# Mutating a minibinder against a Bacillales phosphoesterase

The target is a phosphoesterase from Bacillales.

Target sequence: MKLLVVSDSHGLENELQIISERHPEAEMLIHCGDSELEMTHLAMTGYQGVAGNCDWPGAGYPNDRIIDLEDGAMKVFVTHGHLYNVKMTEMNLIYKAEEVGANLVCFGHTHYAGSEQTNGMIVLNPGSIRMPRGRKEPTYALLDWDRSKRQLSLEFYTPKGEKVSALGAVYQL

Starting binder: SLYEIIVDGMNNPQKEELMDMVDDRLDYLRQELEATSDGKRKDDLTREIIFLKKVHRYARDRL

Modelled complex:
């Protein structure tokens, strides 16, 4: 099962559509907030979005999403992170994710692309497709969940579709 | 407007610093908006959020 994870697009429209069309094998499209577009906007079609701190309060997004995949084999917690102070620490985010029983946490806000495994959970920030921090490359992530192996593989790409190999990872759950 | 004049005088590192400060303020305001039930305070918070989003967008579009 493949998941596409994008964040912090900050008003980009065409790039969201180009990215989703590049990966037709993705069964789930996630946006971790700060699209600066209403939830019903055409560019957000197919994306399951959450509200970021830069999103308009009336844009229609929930603050968080809990997504059950493959009949509960994988639970995904999606948030922007601003309500959990992720610029200061990931502790509040991790605590919330444990409370909801998440296997995968997708968040944004910091614009720092990366992933790690903490307390058995995989914690992913896809970075920003517009305004990256830490690295020069704008990024998004493509995830491959292998249920039989209980293995999550992550690859990062630029909005132009170029792989950012240094950010790739494979996790065992 | 005054904020446009100020931003137009900034170099890109200064614009990025301004955007970071605004982003931090928006975090606080969004957290306060979630926590308050007072309608007048909600209106005041929302007006400040809208203003700061304009400042952030103006700087963003000029990087």
């Amino acid at each position: 099962m493949k998941l596409l994870v994008v964040s912090d697009s900050h008003g980009l429209e065409n790039e969201l559509q180009i990215i989703s069309e590049r990966h037709p094998e993705a069964e789930m499209l996630i946006h971790c907030g700060d699209s600066e577009l209403e939830m019903t906007h055409l560019a957000m079609t197919g994306y399951q979005g959450v509200a970021g701190n830069c999103d308009w309060p009336g844009a229609g997004y929930p603050n968080d999403r809990i997504i059950d995949l493959e009949d509960g084999a994988m639970k995904v917690f999606v948030t922007h992170g601003h309500l959990y102070n992720v610029k200061m620490t990931e502790m509040n985010l991790i605590y919330k994710a444990e409370e909801v029983g998440a296997n995968l946490v997708c968040f944004g806000h910091t614009h720092y692309a990366g992933s790690e495994q903490t307390n058995g959970m995989i914690v992913l920030n896809p970075g920003s497709i517009r305004m990256p921090r830490g690295r020069k490359e704008p990024t998004y992530a493509l995830l491959d969940w292998d249920r039989s192996k209980r293995q999550l593989s992550l690859e990062f790409y630029t909005p132009k579709g170029e792989k950012v190999s240094a950010l790739g990872a494979v996790y065992q759950l | 407007s005054l904020y446009e004049i100020i931003v137009d005088g900034m170099n890109n590192p200064q614009k990025e610093e301004l955007m970071d400060m605004v982003d931090d303020r928006l975090d606080y305001l969004r957290q306060e908006l979630e926590a308050t039930s007072d309608g007048k305070r909600k209106d005041d918070l929302t007006r400040e959020i809208i203003f700061l989003k304009k400042v952030h967008r103006y700087a963003r579009d000029r990087l």

Every structure and every effect on binding described here comes from computation, not from an experiment.

## 1. E16D/D24S

Should E16D/D24S be avoided? Yes, predicted binding drops far below that of the starting design. The binder's D24, on helix 2, forms a salt bridge with target K87, which serine hardly reaches. Position 16 has no lasting contact before or after. The lost charge pair is the visible suspect, but the two mutations are not tested separately.

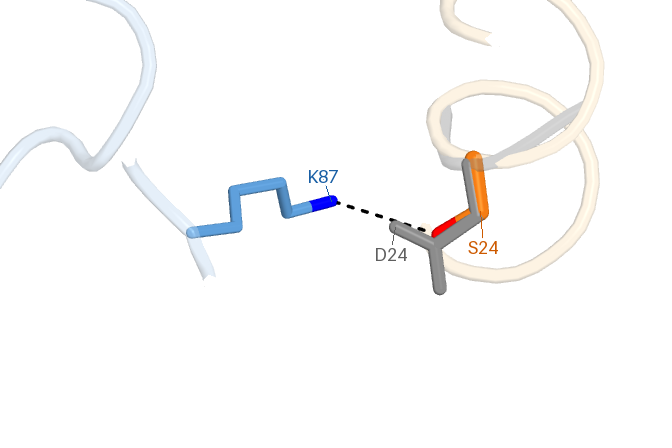
D24S beside target K87, with the old side chain in gray, the new one in orange and the target in blue. The close-ups each come from a single predicted structure, whose polar contacts are dashed; some don't hold up in repeat predictions, and the text doesn't count them.

## 2. E16M

Does E16M compromise binding? Yes, the prediction is far worse, and the mutant has no reliable placement on the target. The binder's E16 sits on helix 2 without a steady partner across the interface, so the contacts don't explain this result.

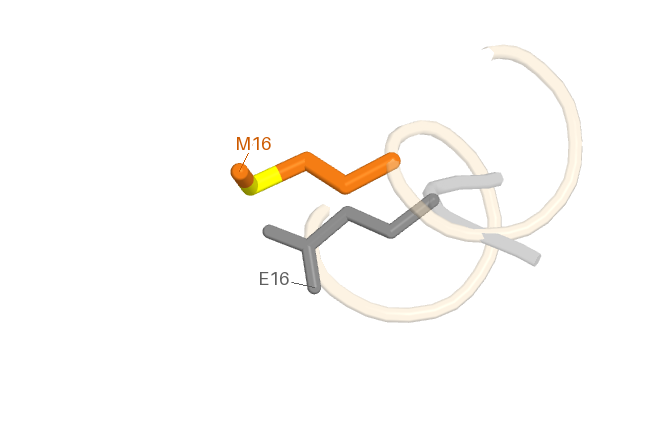
E16M, with no target residue near enough to be drawn.

## 3. Q31M/E34R

Imagine a binder that differs from the current lead, still the starting design, only by Q31M/E34R. How would its affinity compare? It is predicted to be much lower, with no convincing bound structure. On helix 2, Q31 hydrogen-bonds to target N85 and the H82 backbone, E34 bonds to target N63, and both rest against target L83. Methionine lacks glutamine's amide and arginine reverses glutamate's charge, so either could disrupt this polar patch.

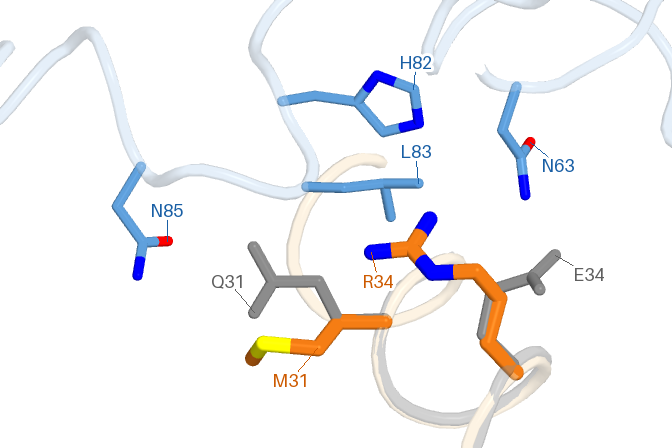
Q31M/E34R laid onto the earlier pose, near target N63, H82, L83 and N85.

## 4. D23Q

Should D23Q be considered a gain-of-binding mutant? No, modelled binding falls sharply and the pose becomes uncertain. The binder's D23, on helix 2, hydrogen-bonds to target N53 and pairs with target K87, while lying close to the target's negative D34. Glutamine would remove that repulsion along with the salt bridge, but it is also longer and may not fit here.

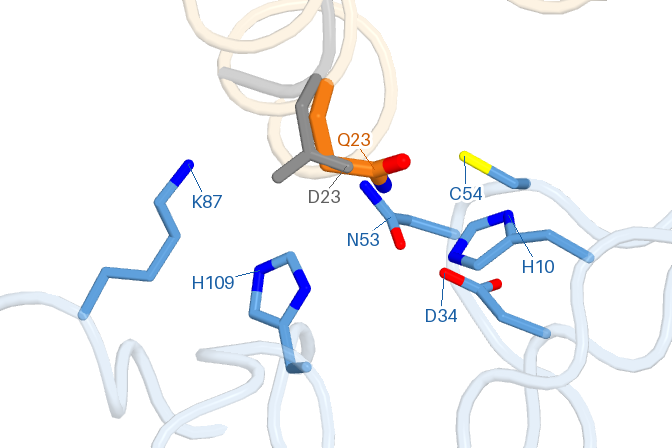
D23Q overlaid on the earlier pose, among target D34, N53, K87 and H109.

## 5. R60S

Before R60S goes on the order sheet, does it hurt binding? Yes, predicted binding suffers badly, and no dependable pose emerges. From helix 3, R60 makes a salt bridge with target E36, bonds to the backbone of target H10 and leans on target H10 and R130, despite sharing the latter's charge. Serine is probably too small and polar to cover this surface.

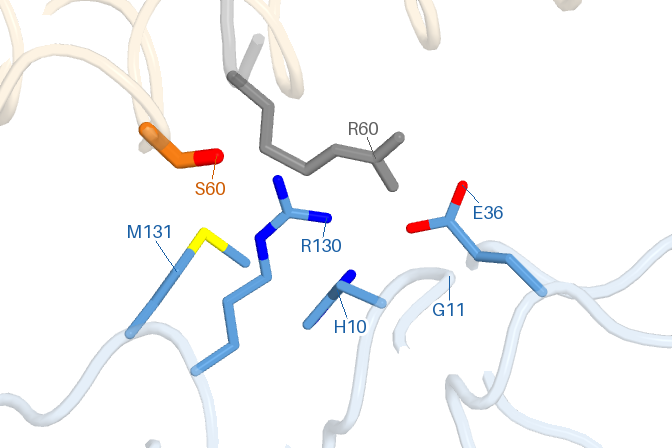
R60S with target H10, E36, R130 and M131.

## 6. R30W/H56W

Is R30W/H56W one to avoid? No, it boosts predicted binding and becomes the current lead. On helix 2, R30 hydrogen-bonds to the backbone of target G52, N53 and D55. Tryptophan keeps only the N53 bond, but still lies against target N53, P57 and H82.

On helix 3, the binder's H56 only grazes target H10 and C54, whereas tryptophan packs against both and reaches target M131. The salt bridge from binder D61 to target R130 is lost. Broad aromatic rings plausibly repay the missing polar contacts, though neither mutation can be credited alone.

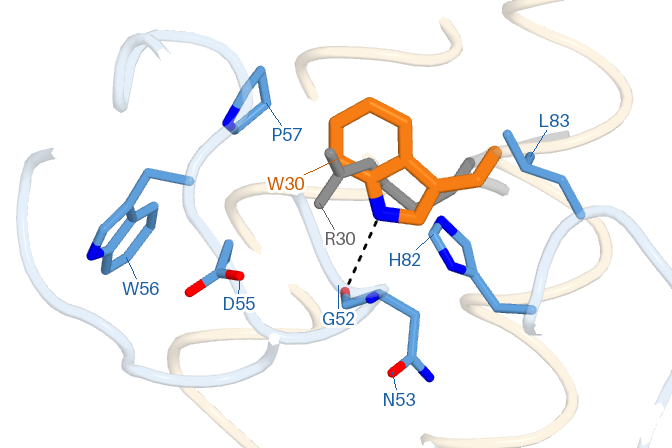
R30W among target G52, N53, D55, P57 and H82.

## 7. Q31E/E34D

Does Q31E/E34D compromise binding? Yes, it is predicted to bind far more weakly than the current lead. At binder position 34, aspartate keeps the contacts with target N63 and L83. At 31, glutamate loses the hydrogen bonds to target H82 and N85, and only brushes H82 and L83. Unlike glutamine, a charged glutamate cannot donate a hydrogen bond, making Q31E the likelier culprit, although it is not isolated.

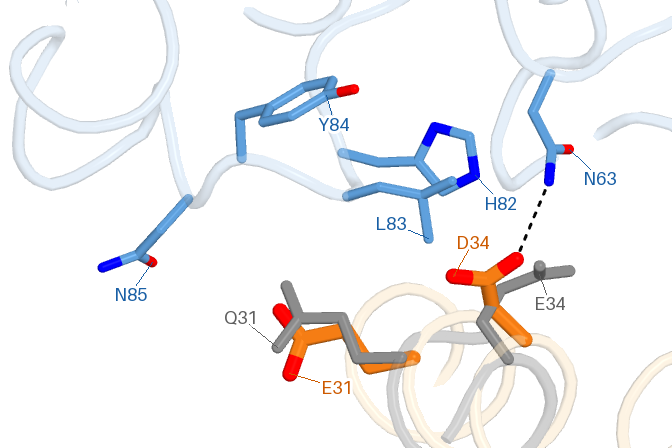
Q31E/E34D beside target N63, H82, L83 and N85.

## 8. R60N/D61Y

Suppose the current lead changes only by R60N/D61Y. How would its affinity compare? The computed affinity is much lower, with no trustworthy pose. The binder's R60 engages target H10, E36, R130 and M131, while D61 now just skims R130. Asparagine is short and polar, as serine was, and tyrosine replaces a negative charge with bulk near a target arginine. Either could be responsible.

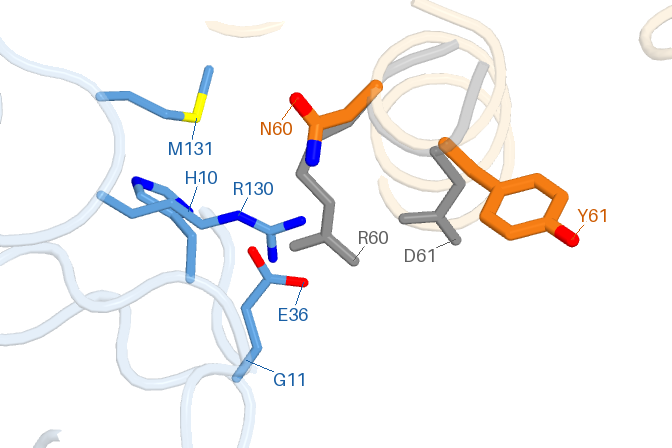
R60N/D61Y laid onto the earlier pose, near target H10, E36, R130 and M131.

## 9. D23S/I50K

Does D23S/I50K count as a gain-of-binding mutant? Yes, it gains predicted binding, and both mutations join the current lead. The binder's S23 keeps the hydrogen bonds to target N53 and trades the K87 salt bridge for a hydrogen bond, without placing a negative charge beside target D34. Given D23Q, this suggests that a neutral residue suits the spot provided it is small.

On helix 3, K50 still lies against target W56 but loses isoleucine's contact with target P57. Its share in the gain is unknown.

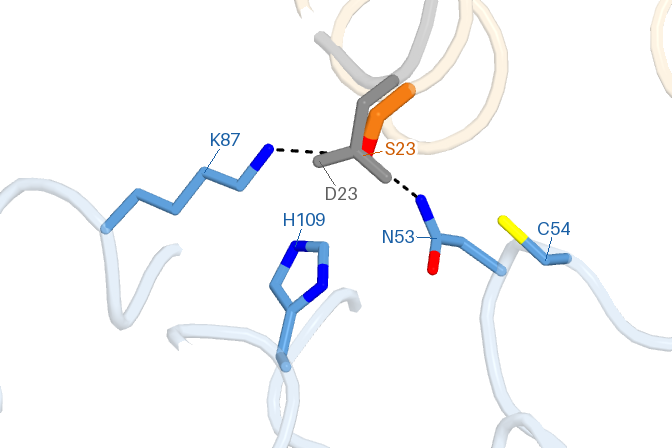
D23S with target N53, C54, K87 and H109.

## 10. K53I

Before we order K53I, does it hurt binding? No, it is predicted to help, and it is carried into the current lead. The binder's K53, on helix 3, touches target C54, D55 and W56 without forming a salt bridge. Isoleucine keeps the C54 and W56 contacts, and a nonpolar side chain is probably cheaper to bury there than a charge. Nearby packing also shifts: binder T46 and K50 meet target P57 as binder L33 leaves it, and binder K54 meets target W56.

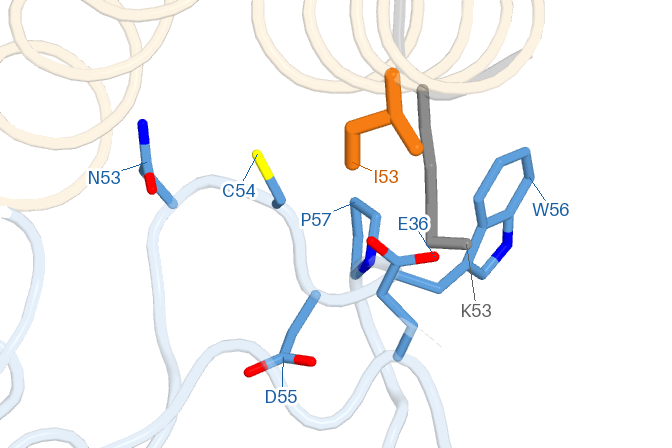
K53I beside target C54, D55, W56 and P57.

## 11. I49F/R57T

Should I49F/R57T be avoided? Yes, modelled binding drops. On helix 3, phenylalanine extends position 49's contact from target P57 to target D55 and W56. Threonine, however, gives up R57's salt bridge with target E36 and its bond to the backbone of target C54. The binder's Q31 also loses its bond to target H82. These polar losses may outweigh the added packing, or the larger ring may itself unsettle the fit.

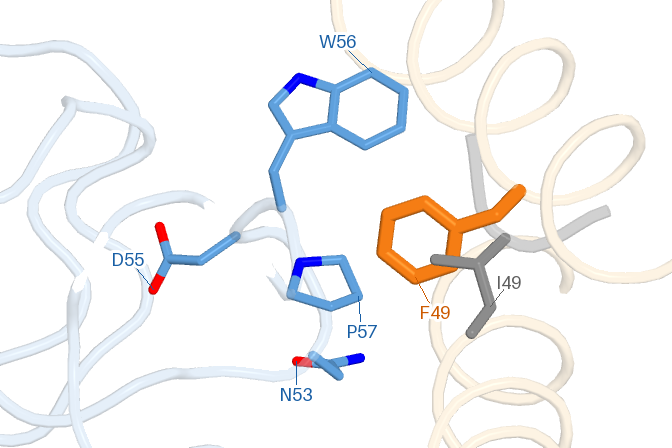
I49F with target N53, D55, W56 and P57.

## 12. D20R/D27N

Would D20R/D27N compromise binding? Yes, severely in the prediction, which finds no settled pose. On helix 2, D20 forms a salt bridge with target R133, so arginine would bring two positive charges together. The binder's D27 hydrogen-bonds to target N53 and H109, and an amide could alter those bonds. Their separate effects are unknown.

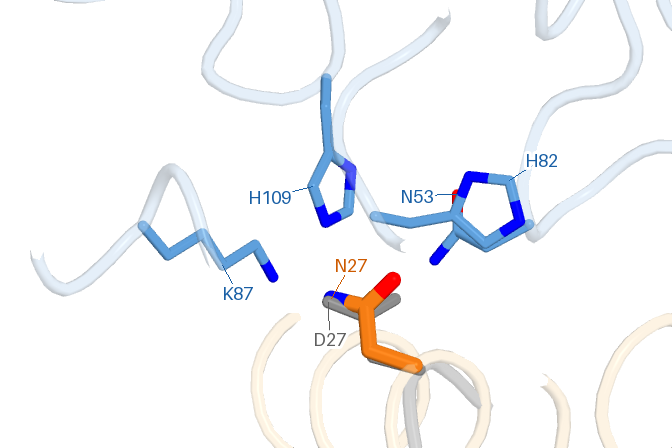
D27N overlaid on the earlier pose, among target N53, H82, K87 and H109.

## 13. D20K/D61E

Picture the current lead with only D20K/D61E added. How would its affinity compare? It is expected to be far lower, and the binder cannot be placed with confidence. In the current lead, D61 again pairs with target R130, and glutamate retains that charge. Lysine reverses the charge facing target R133, a feature shared with the previous mutant and the more probable cause.

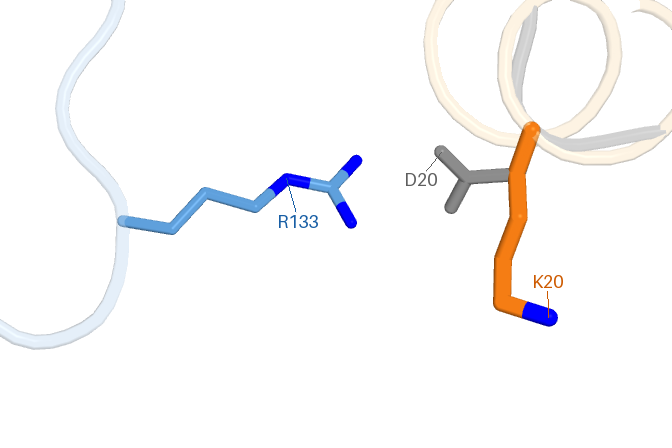
D20K laid onto the earlier pose, beside target R133.

## 14. R60V

Is R60V a gain-of-binding mutant? No, predicted binding is about the same, and the current lead stays. Valine loses the bonds to target E36 and H10, but keeps contact with target M131 and replaces the repulsion from target R130 with a backbone hydrogen bond. Neighbors appear to compensate, as binder W56 bonds to target E36 and binder R57 to the backbone of target H10. In this background, R60's salt bridge looks dispensable.

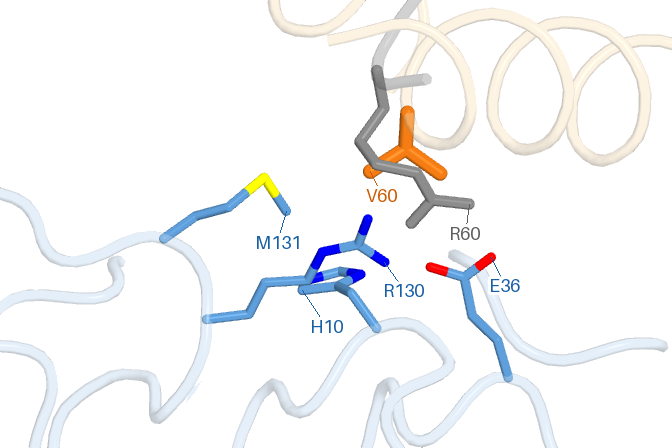
R60V with target H10, E36, R130 and M131.

## 15. D20E/L63I

Before D20E/L63I goes on the order sheet, does it hurt binding? No, it is essentially neutral in the prediction, and the current lead is unchanged. The binder's E20 keeps the salt bridge with target R133 and adds one with K87, consistent with this position needing an acid of either length. At the binder's tail, L63 only just reaches target M131, and isoleucine has no lasting contact.

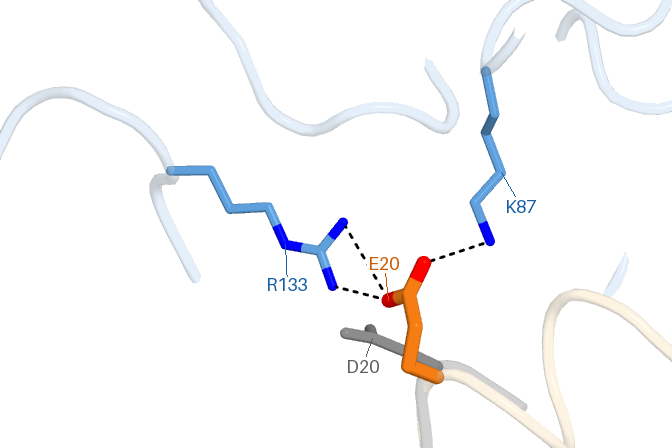
D20E with target K87 and R133.

## 16. K54I/R60M

Should K54I/R60M be avoided? Not necessarily; computed binding is comparable, though neither mutation is carried forward. On helix 3, I54 rests on target W56 as lysine did. The binder's M60 loses arginine's polar bonds but covers target H10, R130 and M131, while binder W56 again bonds to target E36. As with valine, nonpolar contact seems sufficient here.

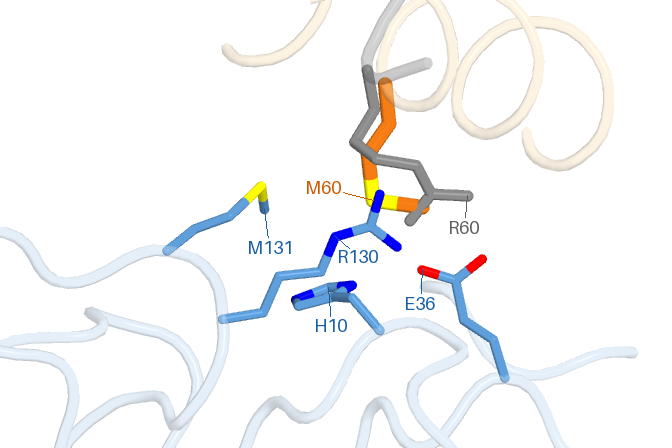
R60M with target H10, E36, R130 and M131.

## The resulting design

The best design is the mutant from trial 10, carrying D23S/R30W/I50K/K53I/H56W. It is predicted to bind far better than the starting design, with a confidently modelled interface.

Final sequence: SLYEIIVDGMNNPQKEELMDMVSDRLDYLWQELEATSDGKRKDDLTREIKFLIKVWRYARDRL

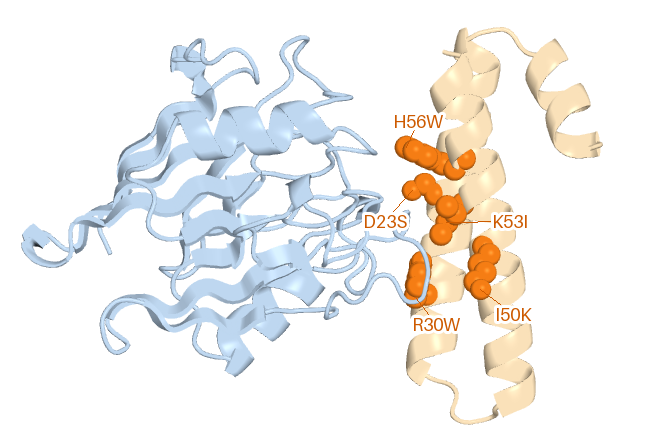
The whole final complex, with the target in pale blue, the binder in pale orange and the side chains that differ from the start as orange spheres.

## What this target wants from a binder

On binder helix 2, the predictions favor a largely polar face: acids at 20 and 24 for target R133 and K87, a small neutral hydrogen-bonding residue at 23, and aspartate at 27 for target N53 and H109. Glutamine at 31 and an acid at 34 serve the patch around target N63, H82 and N85.

They also favor tryptophans at binder positions 30 and 56, tested only together, and isoleucine at 53 against target C54 and W56. Binder R57 looks worth keeping for target E36. Position 60 accepts arginine, valine or methionine, whereas mutants with short polar residues there fare badly, albeit in earlier backgrounds.

The predictions argue against a positive charge at binder position 20, glutamine at 23, replacing Q31 and, for reasons the contacts don't reveal, methionine at 16. Much of this advice rests on paired mutations, so single-position preferences often remain inferences.